User: An exposed phenylalanine sits on a helical face of my target, a plasmid stabilization system protein from Campylobacterales. How does my nanobody meet it?

Target: MIIKYSDRFEGEFFEVYTFIALDSIDMALKFKNELKKSIENISSMPYKNRKSTKINDDNIRELIFKTYVVPYKIEQNEIWILGIFNQNLWEL

Starting nanobody: QVQLQESGGGLVQAGGSLRLSCAASGSVPPKSAMTWYRQAPGKQREWVATMVTKNFKIYASSVEGRFTLSRDNAKNTVYLQMNSLKPEDTAVYYCNLYQGGEHYWGQGTQVTVSS

Predicted starting complex, target first:
């Protein structure tokens, strides 16, 4: 399965990445590399992560990475990364 | 405080180049990020590129390899060199400075790429 990144994810990620980089470039690079590795590992077991609490669709799952939530959608040949949110802002 | 002025927009044929400038008046705070956004008619504003330092620049995937950020500290100016322009690059381009939770915006400059 192929990992694809949505425009929404790209925009949300750059904000997190820039925020970290303003404090420490080394920490921002570490964050990016660890997140990329975690996202790439989704394809090995796409359904292992929790179902979305916001959307009632079994094909929409959430990767938890540090304090962030990374929603994604499983399709036939593709996994779409839909966004990245701070979990505290995600809370209801 | 900080005021931003974009320039360098215009009409260009596909495959052409433009260089946008974002001039800051006043003191640019330390630990600030300079970002280019663009907005095409009927679309949401999208991120294009961000400079944190001259050695830490990030680009949207749609422009990577074609657009290049640079800075002239003596002029308090960040540049966006846009090469291999496509009709899809047509938009109003906005400069943004982010520091300490605050965003400062320029007025925008129009870029139009004809086929």
């Amino acid at each position: 399965m192929i990992i694809k990144y949505s425009d929404r994810f790209e925009g949300e990620f750059f904000e997190v990445y820039t925020f970290i980089a303003l404090d420490s470039i080394d920490m921002a690079l570490k964050f990016k590399n660890e997140l990329k590795k975690s996202i790439e590992n989704i394809s090995s077991m796409p359904y292992k992560n929790r179902k979305s609490t916001k959307i009632n669709d079994d094909n929409i799952r959430e990767l938890i990475f540090k304090t962030y939530v990374v929603p994604y959608k499983i399709e036939q040949n593709e996994i779409w990364i839909l966004g990245i949110f701070n979990q505290n802002l995600w809370e209801l | 405080q900080v005021q931003l002025q974009e320039s360098g927009g215009g009409l260009v044929q596909a495959g052409g180049s433009l260089r946008l400038s974002c001039a800051a008046s006043g003191s640019v705070p330390p630990k600030s990020a300079m970002t280019w956004y663009r907005q095409a008619p009927g679309k949401q504003r999208e991120w294009v590129a961000t400079m944190v330092t001259k050695n830490f620049k990030i680009y949207a995937s749609s422009v990577e390899g074609r657009f290049t950020l640079s800075r002239d500290n003596a002029k308090n100016t960040v540049y966006l060199q846009m090469n291999s322009l496509k009709p899809e690059d047509t938009a109003v381009y906005y400069c943004n400075l982010y520091q300490g939770g605050e965003h400062y915006w320029g007025q925008g400059t129009q870029v139009t790429v004809s086929s």

Advisor: The structures are computed, and each outcome reflects how a model rates the predicted interface, with nothing measured. Numbering is sequential along each chain, not an antibody scheme.

That phenylalanine, target Phe14, lies against binder Thr35, Tyr37, Trp47 and Ile58. Binder Phe56 covers target Tyr17, Ala21, Ile25 and Leu29, while binder Ala33, Val52 and Tyr98 meet target Leu22.

User: Is changing binder Thr35 to Val, Thr53 to Leu and Ile58 to Leu favourable?

Advisor: It is predicted to be neutral, so the starting design stays. Leu58 keeps target Phe14 and Tyr17, and Leu53 gains target Leu22, but binder positions 35 and 37 lose Phe14. Gains and losses may cancel.

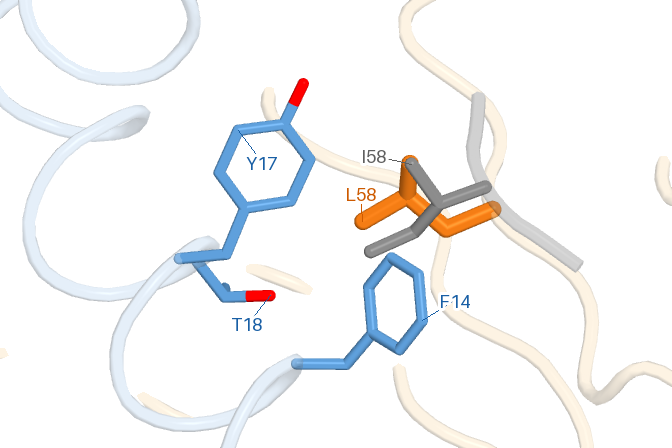
Ile58 to Leu, with the old side chain gray, the new one orange, and target Phe14, Tyr17 and Thr18 blue. Here and below, any dashes link polar atoms that lie close in one sampled model; the text follows the consensus of the predictions, so the two can differ.

User: Is the Ile58 to Phe mutant a stronger binder?

Advisor: Yes, it is predicted to be stronger, and becomes the best design so far. This CDR2 position still touches target Phe14 and Tyr17, but a ring probably fits those aromatic neighbours better than a branched chain.

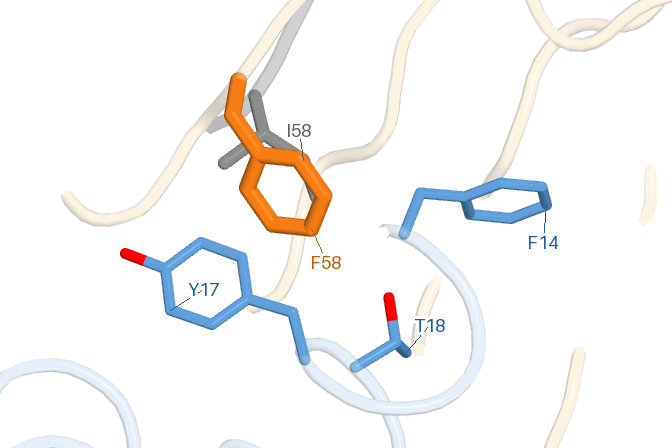
Ile58 to Phe beside target Phe14, Tyr17 and Thr18.

User: Building on that, sort Ala33 to Ile: stronger, weaker or unchanged.

Advisor: Much weaker in the prediction. Ala33 in CDR1 rests against target Leu22, whereas the mutant cannot be placed reliably. There may be too little room for isoleucine.

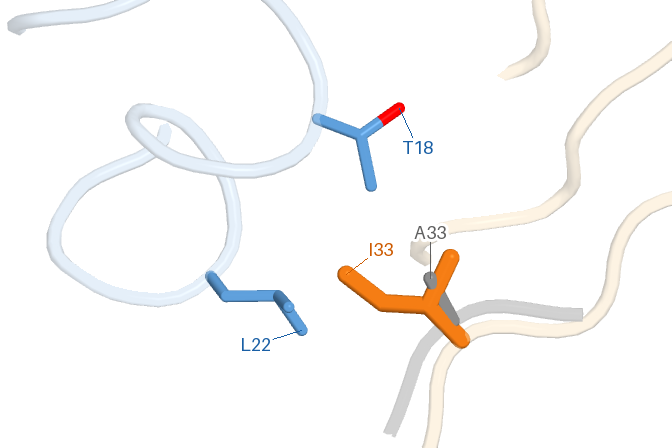
Ala33 to Ile, overlaid on the earlier pose, near target Thr18 and Leu22.

User: Do Thr35 to Phe, Phe56 to Gly and Phe58 to Tyr weaken or strengthen the grip?

Advisor: They greatly weaken the predicted grip, leaving no dependable pose. Glycine removes the ring covering target Ala21, Ile25 and Leu29, and binder Phe35 might crowd target Phe14, but the effects cannot be separated.

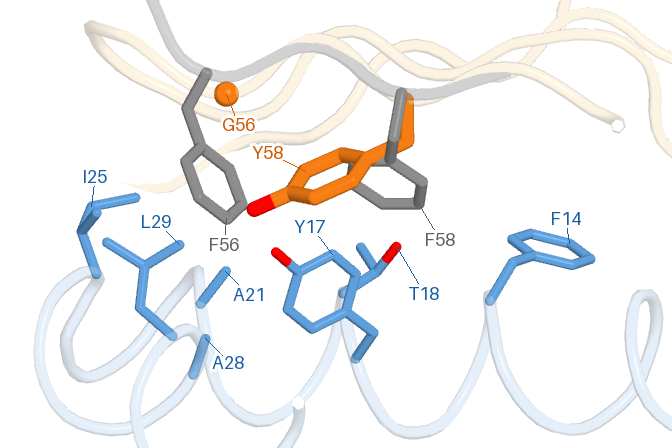
Phe56 to Gly and Phe58 to Tyr, overlaid on the earlier pose, near target Phe14, Tyr17 and Ile25.

User: Are Thr35 to Ile, Thr50 to Gln and Phe56 to Ile favourable?

Advisor: No, they are predicted to be very unfavourable, and the binder's placement becomes uncertain. Thr50 only grazes target Phe14 and Thr18, where a longer polar chain may fit poorly. Isoleucine may also lack the reach of Phe56.

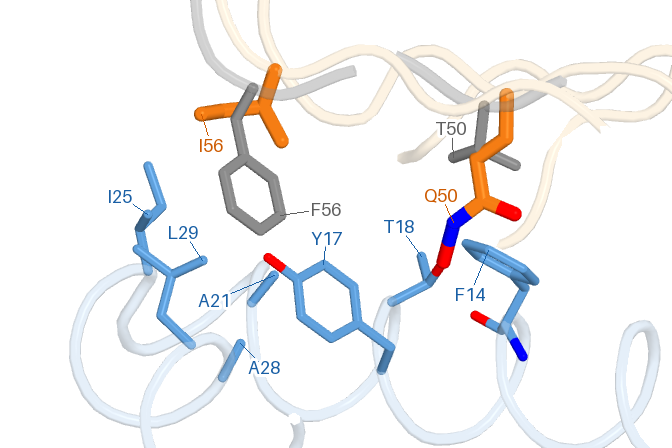
Phe56 to Ile and Thr50 to Gln near target Phe14, Thr18 and Ile25.

User: Does a mutant with Lys31 to Asn, Phe56 to Tyr and Phe58 to Ile bind more strongly?

Advisor: No, it is predicted to be far weaker, with no convincing pose. It undoes the earlier gain against target Phe14 and Tyr17, and the hydroxyl added at binder position 56 may suit its greasy surroundings poorly.

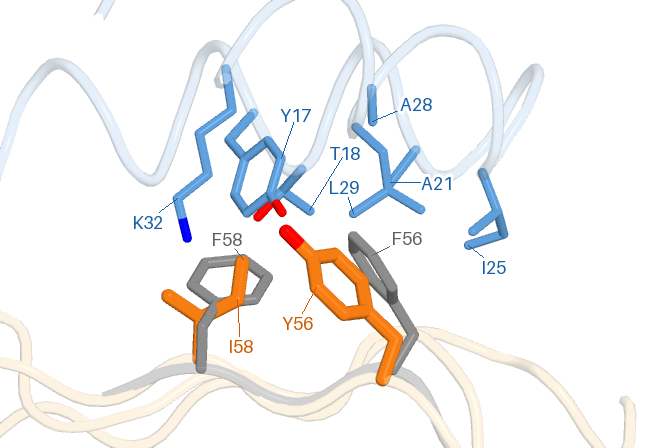
Phe56 to Tyr and Phe58 to Ile, overlaid on the earlier pose, near target Tyr17, Ile25 and Leu29.

User: Where do Thr50 to Glu, Phe56 to Tyr and Tyr98 to Leu fall: stronger, weaker or unchanged?

Advisor: Far weaker, as modelled, without a trustworthy pose. Glutamate could bury a charge near target Phe14, while the rings meeting target Ile25 and Leu22 are both replaced. Any of these could contribute.

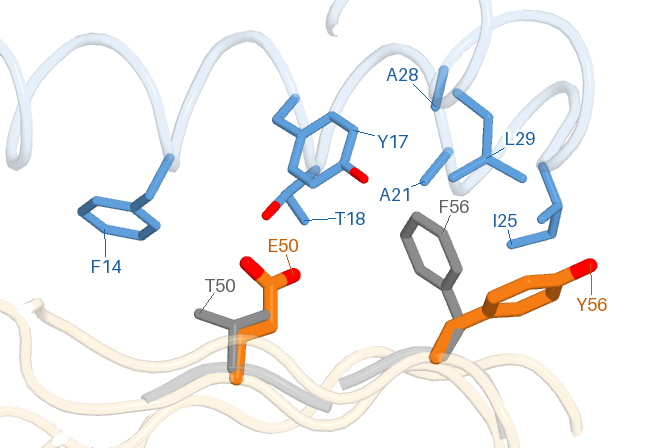
Phe56 to Tyr and Thr50 to Glu, overlaid on the earlier pose, near target Phe14, Thr18 and Ile25.

User: What do Ser32 to Thr, Thr50 to Ile and Phe56 to Arg do to the grip?

Advisor: They weaken the predicted grip, and the binder sits differently. Position 56 leaves its hydrophobic patch for a salt bridge with target Glu15, Ile50 meets target Leu22, and Thr32 brushes target Phe14. These contacts apparently fail to replace the old packing.

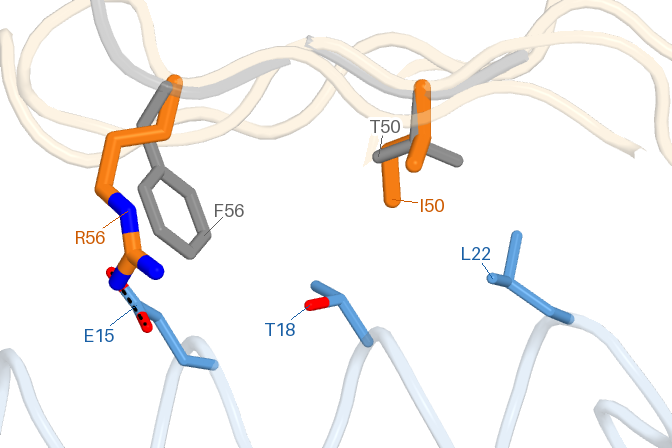
Phe56 to Arg and Thr50 to Ile near target Glu15, Thr18 and Leu22, with the old binder overlaid on the new pose.

User: Is Lys31 to Ser favourable?

Advisor: No, it is computed to be strongly unfavourable, and no reliable pose emerges. Lys31 only skims target Leu22, so the contacts do not explain so large a loss.

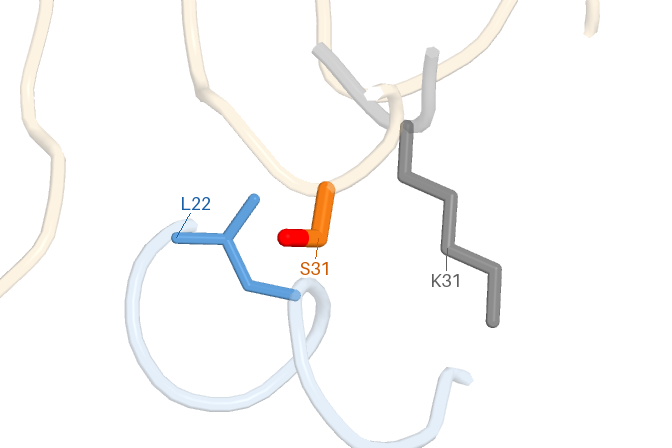
Lys31 to Ser near target Leu22.

User: Is the Phe56 to Leu mutant stronger?

Advisor: No, predicted binding is much weaker. Leucine keeps target Ile25 but loses Tyr17, Ala21 and Leu29. Being hydrophobic seems insufficient here, since spanning the patch probably takes a broad, flat ring.

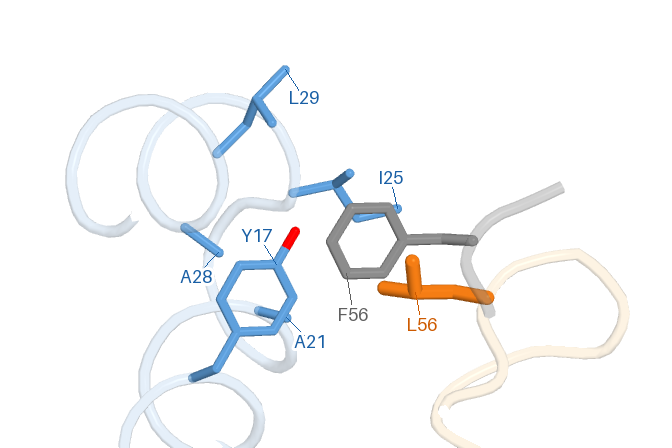
Phe56 to Leu beside target Tyr17, Ala21, Ile25 and Leu29.

User: Sort Tyr98 to Arg: stronger, weaker or unchanged.

Advisor: Essentially unchanged in the prediction, so Tyr98 stays in CDR3. Arginine keeps target Leu22, adds Phe19, and forms a salt bridge with target Glu15 and a hydrogen bond to its backbone. The cost of stripping water from those charges may offset the gain.

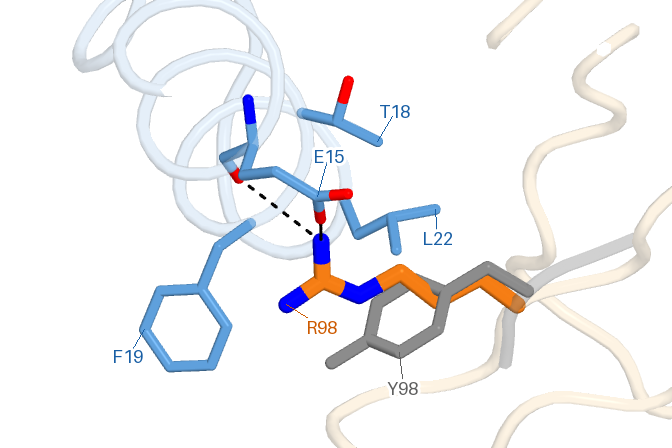
Tyr98 to Arg beside target Glu15, Phe19 and Leu22.

User: Do Thr35 to Tyr, Val52 to Leu and Phe56 to Val tighten or loosen the grip?

Advisor: They loosen the modelled grip sharply, leaving the pose unresolved. Larger residues at binder positions 35 and 52 may crowd target Phe14 and Ala21, while valine probably covers less than Phe56. No single change can be blamed.

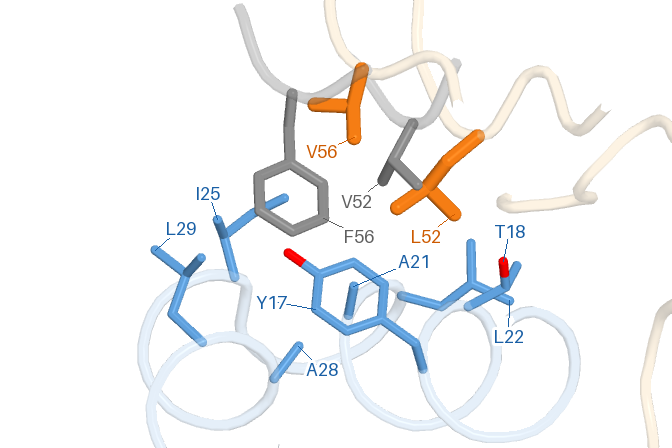
Val52 to Leu and Phe56 to Val near target Ala21, Leu22 and Ile25.

User: Is Val52 to Ser a favourable change?

Advisor: No, the prediction is very unfavourable, with no credible placement. Val52 nestles against target Ala21 and Leu22, and small, polar serine probably cannot replace that nonpolar contact.

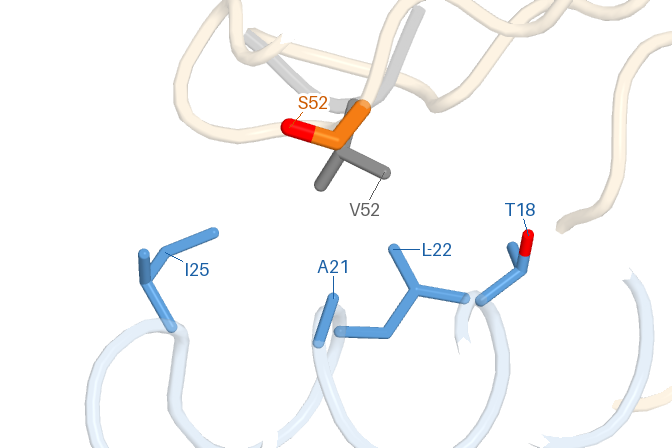
Val52 to Ser, overlaid on the earlier pose, near target Ala21 and Leu22.

User: Do Pro29 to Ser, Gly100 to Asp and His103 to Tyr make a stronger binder?

Advisor: Yes, predicted binding is stronger, and they join Phe58 in the best design so far. None of the old residues touches the target steadily, nor do Ser29 and Asp100. Tyr103 now brushes target Phe19, and binder Tyr98 gains contact with that ring too. This may help, though no change is tested alone.

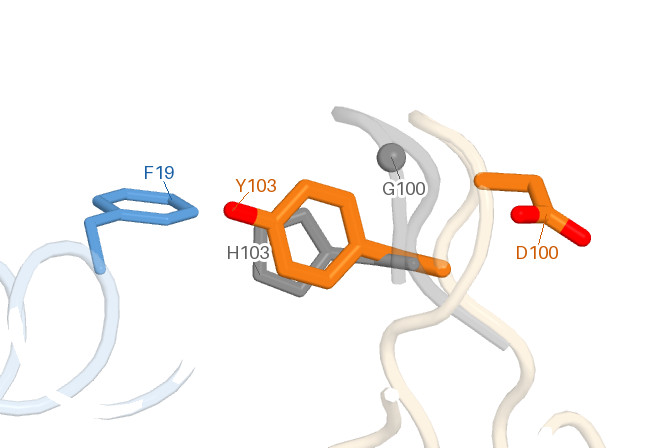
His103 to Tyr and Gly100 to Asp with target Phe19.

User: On that design, sort Phe58 to Leu, Tyr98 to Leu and Tyr103 to Phe: stronger, weaker or unchanged.

Advisor: Far weaker, by prediction. Position 58, which by now also touches target Thr18, loses it and Phe14, keeping only Tyr17. Leu98 retains target Leu22, but neither it nor Phe103 holds target Phe19. Thinner packing on both target phenylalanines is a plausible cause.

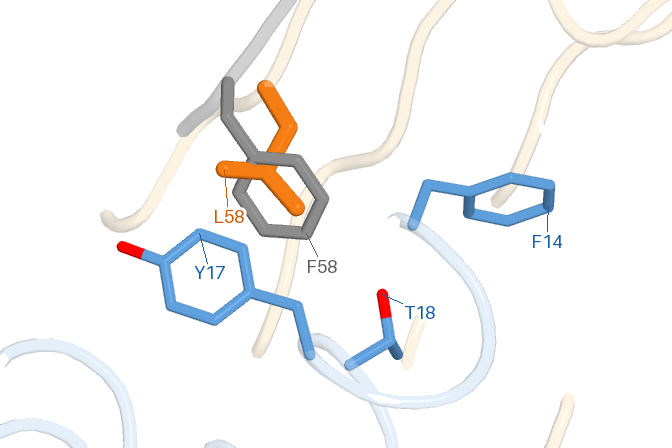
Phe58 to Leu beside target Phe14, Tyr17 and Thr18.

User: Does Lys54 to Asp weaken or strengthen the grip?

Advisor: Neither, the predicted grip is about the same, so Lys54 stays. Neither side chain contacts the target steadily, which probably explains why reversing the charge matters little.

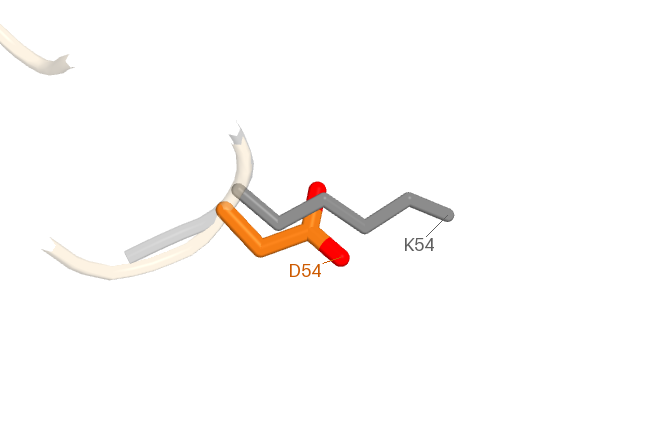
Lys54 to Asp, with no target residue close enough to draw.

User: Is Phe56 to Trp favourable?

Advisor: No, it is predicted to be highly unfavourable. Tryptophan keeps target Ile25 and Leu29 but loses Tyr17 and Ala21, perhaps because its larger ring cannot sit the same way. A new salt bridge between binder Lys31 and target Asp23 does not compensate.

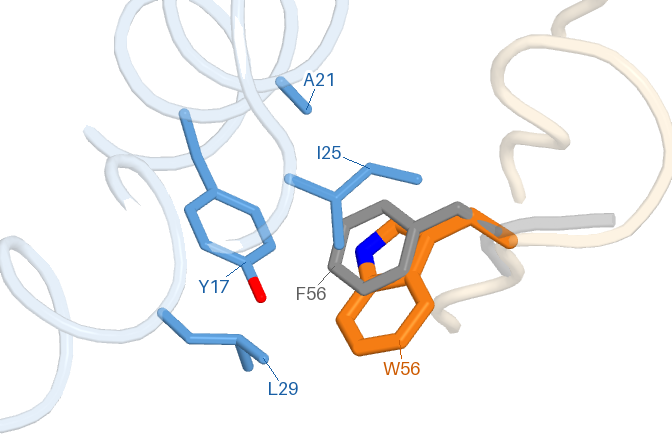
Phe56 to Trp beside target Tyr17, Ala21, Ile25 and Leu29.

User: Which design is best overall?

Advisor: The one carrying Pro29 to Ser, Ile58 to Phe, Gly100 to Asp and His103 to Tyr: QVQLQESGGGLVQAGGSLRLSCAASGSVSPKSAMTWYRQAPGKQREWVATMVTKNFKFYASSVEGRFTLSRDNAKNTVYLQMNSLKPEDTAVYYCNLYQDGEYYWGQGTQVTVSS

It is predicted to bind far better than the start, with moderate confidence in its interface.

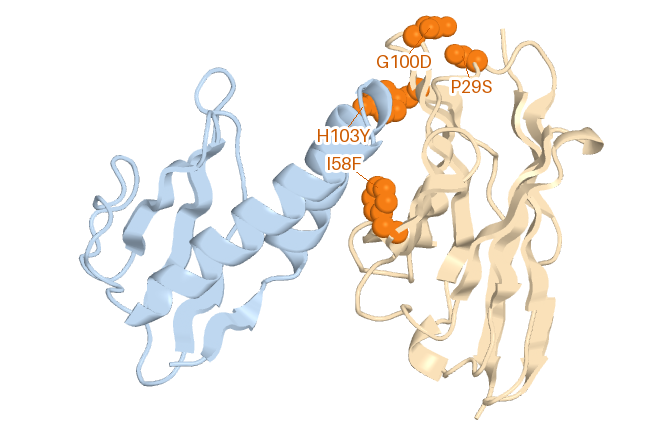
The final complex, with the target pale blue, the binder pale orange and the changed side chains as orange spheres.

User: What does this target want from a binder?

Advisor: The predictions favour closely fitted hydrophobic side chains, especially in CDR2. They prefer binder Phe56 across target Tyr17, Ala21, Ile25 and Leu29, binder Phe58 against target Phe14 and Tyr17, and nonpolar Val52 against target Ala21 and Leu22. At binder position 98, tyrosine or arginine can reach target Phe19 and Leu22. Binder Thr35, Tyr37 and Trp47 surround target Phe14, and binder Ser61 hydrogen bonds to target Glu10, though none of these is tested alone.

The predictions argue against leucine or tryptophan at binder position 56, bulk at 33, and serine at 31 or 52. Added salt bridges bring no predicted gain in these mutants, so preserving the packing comes first.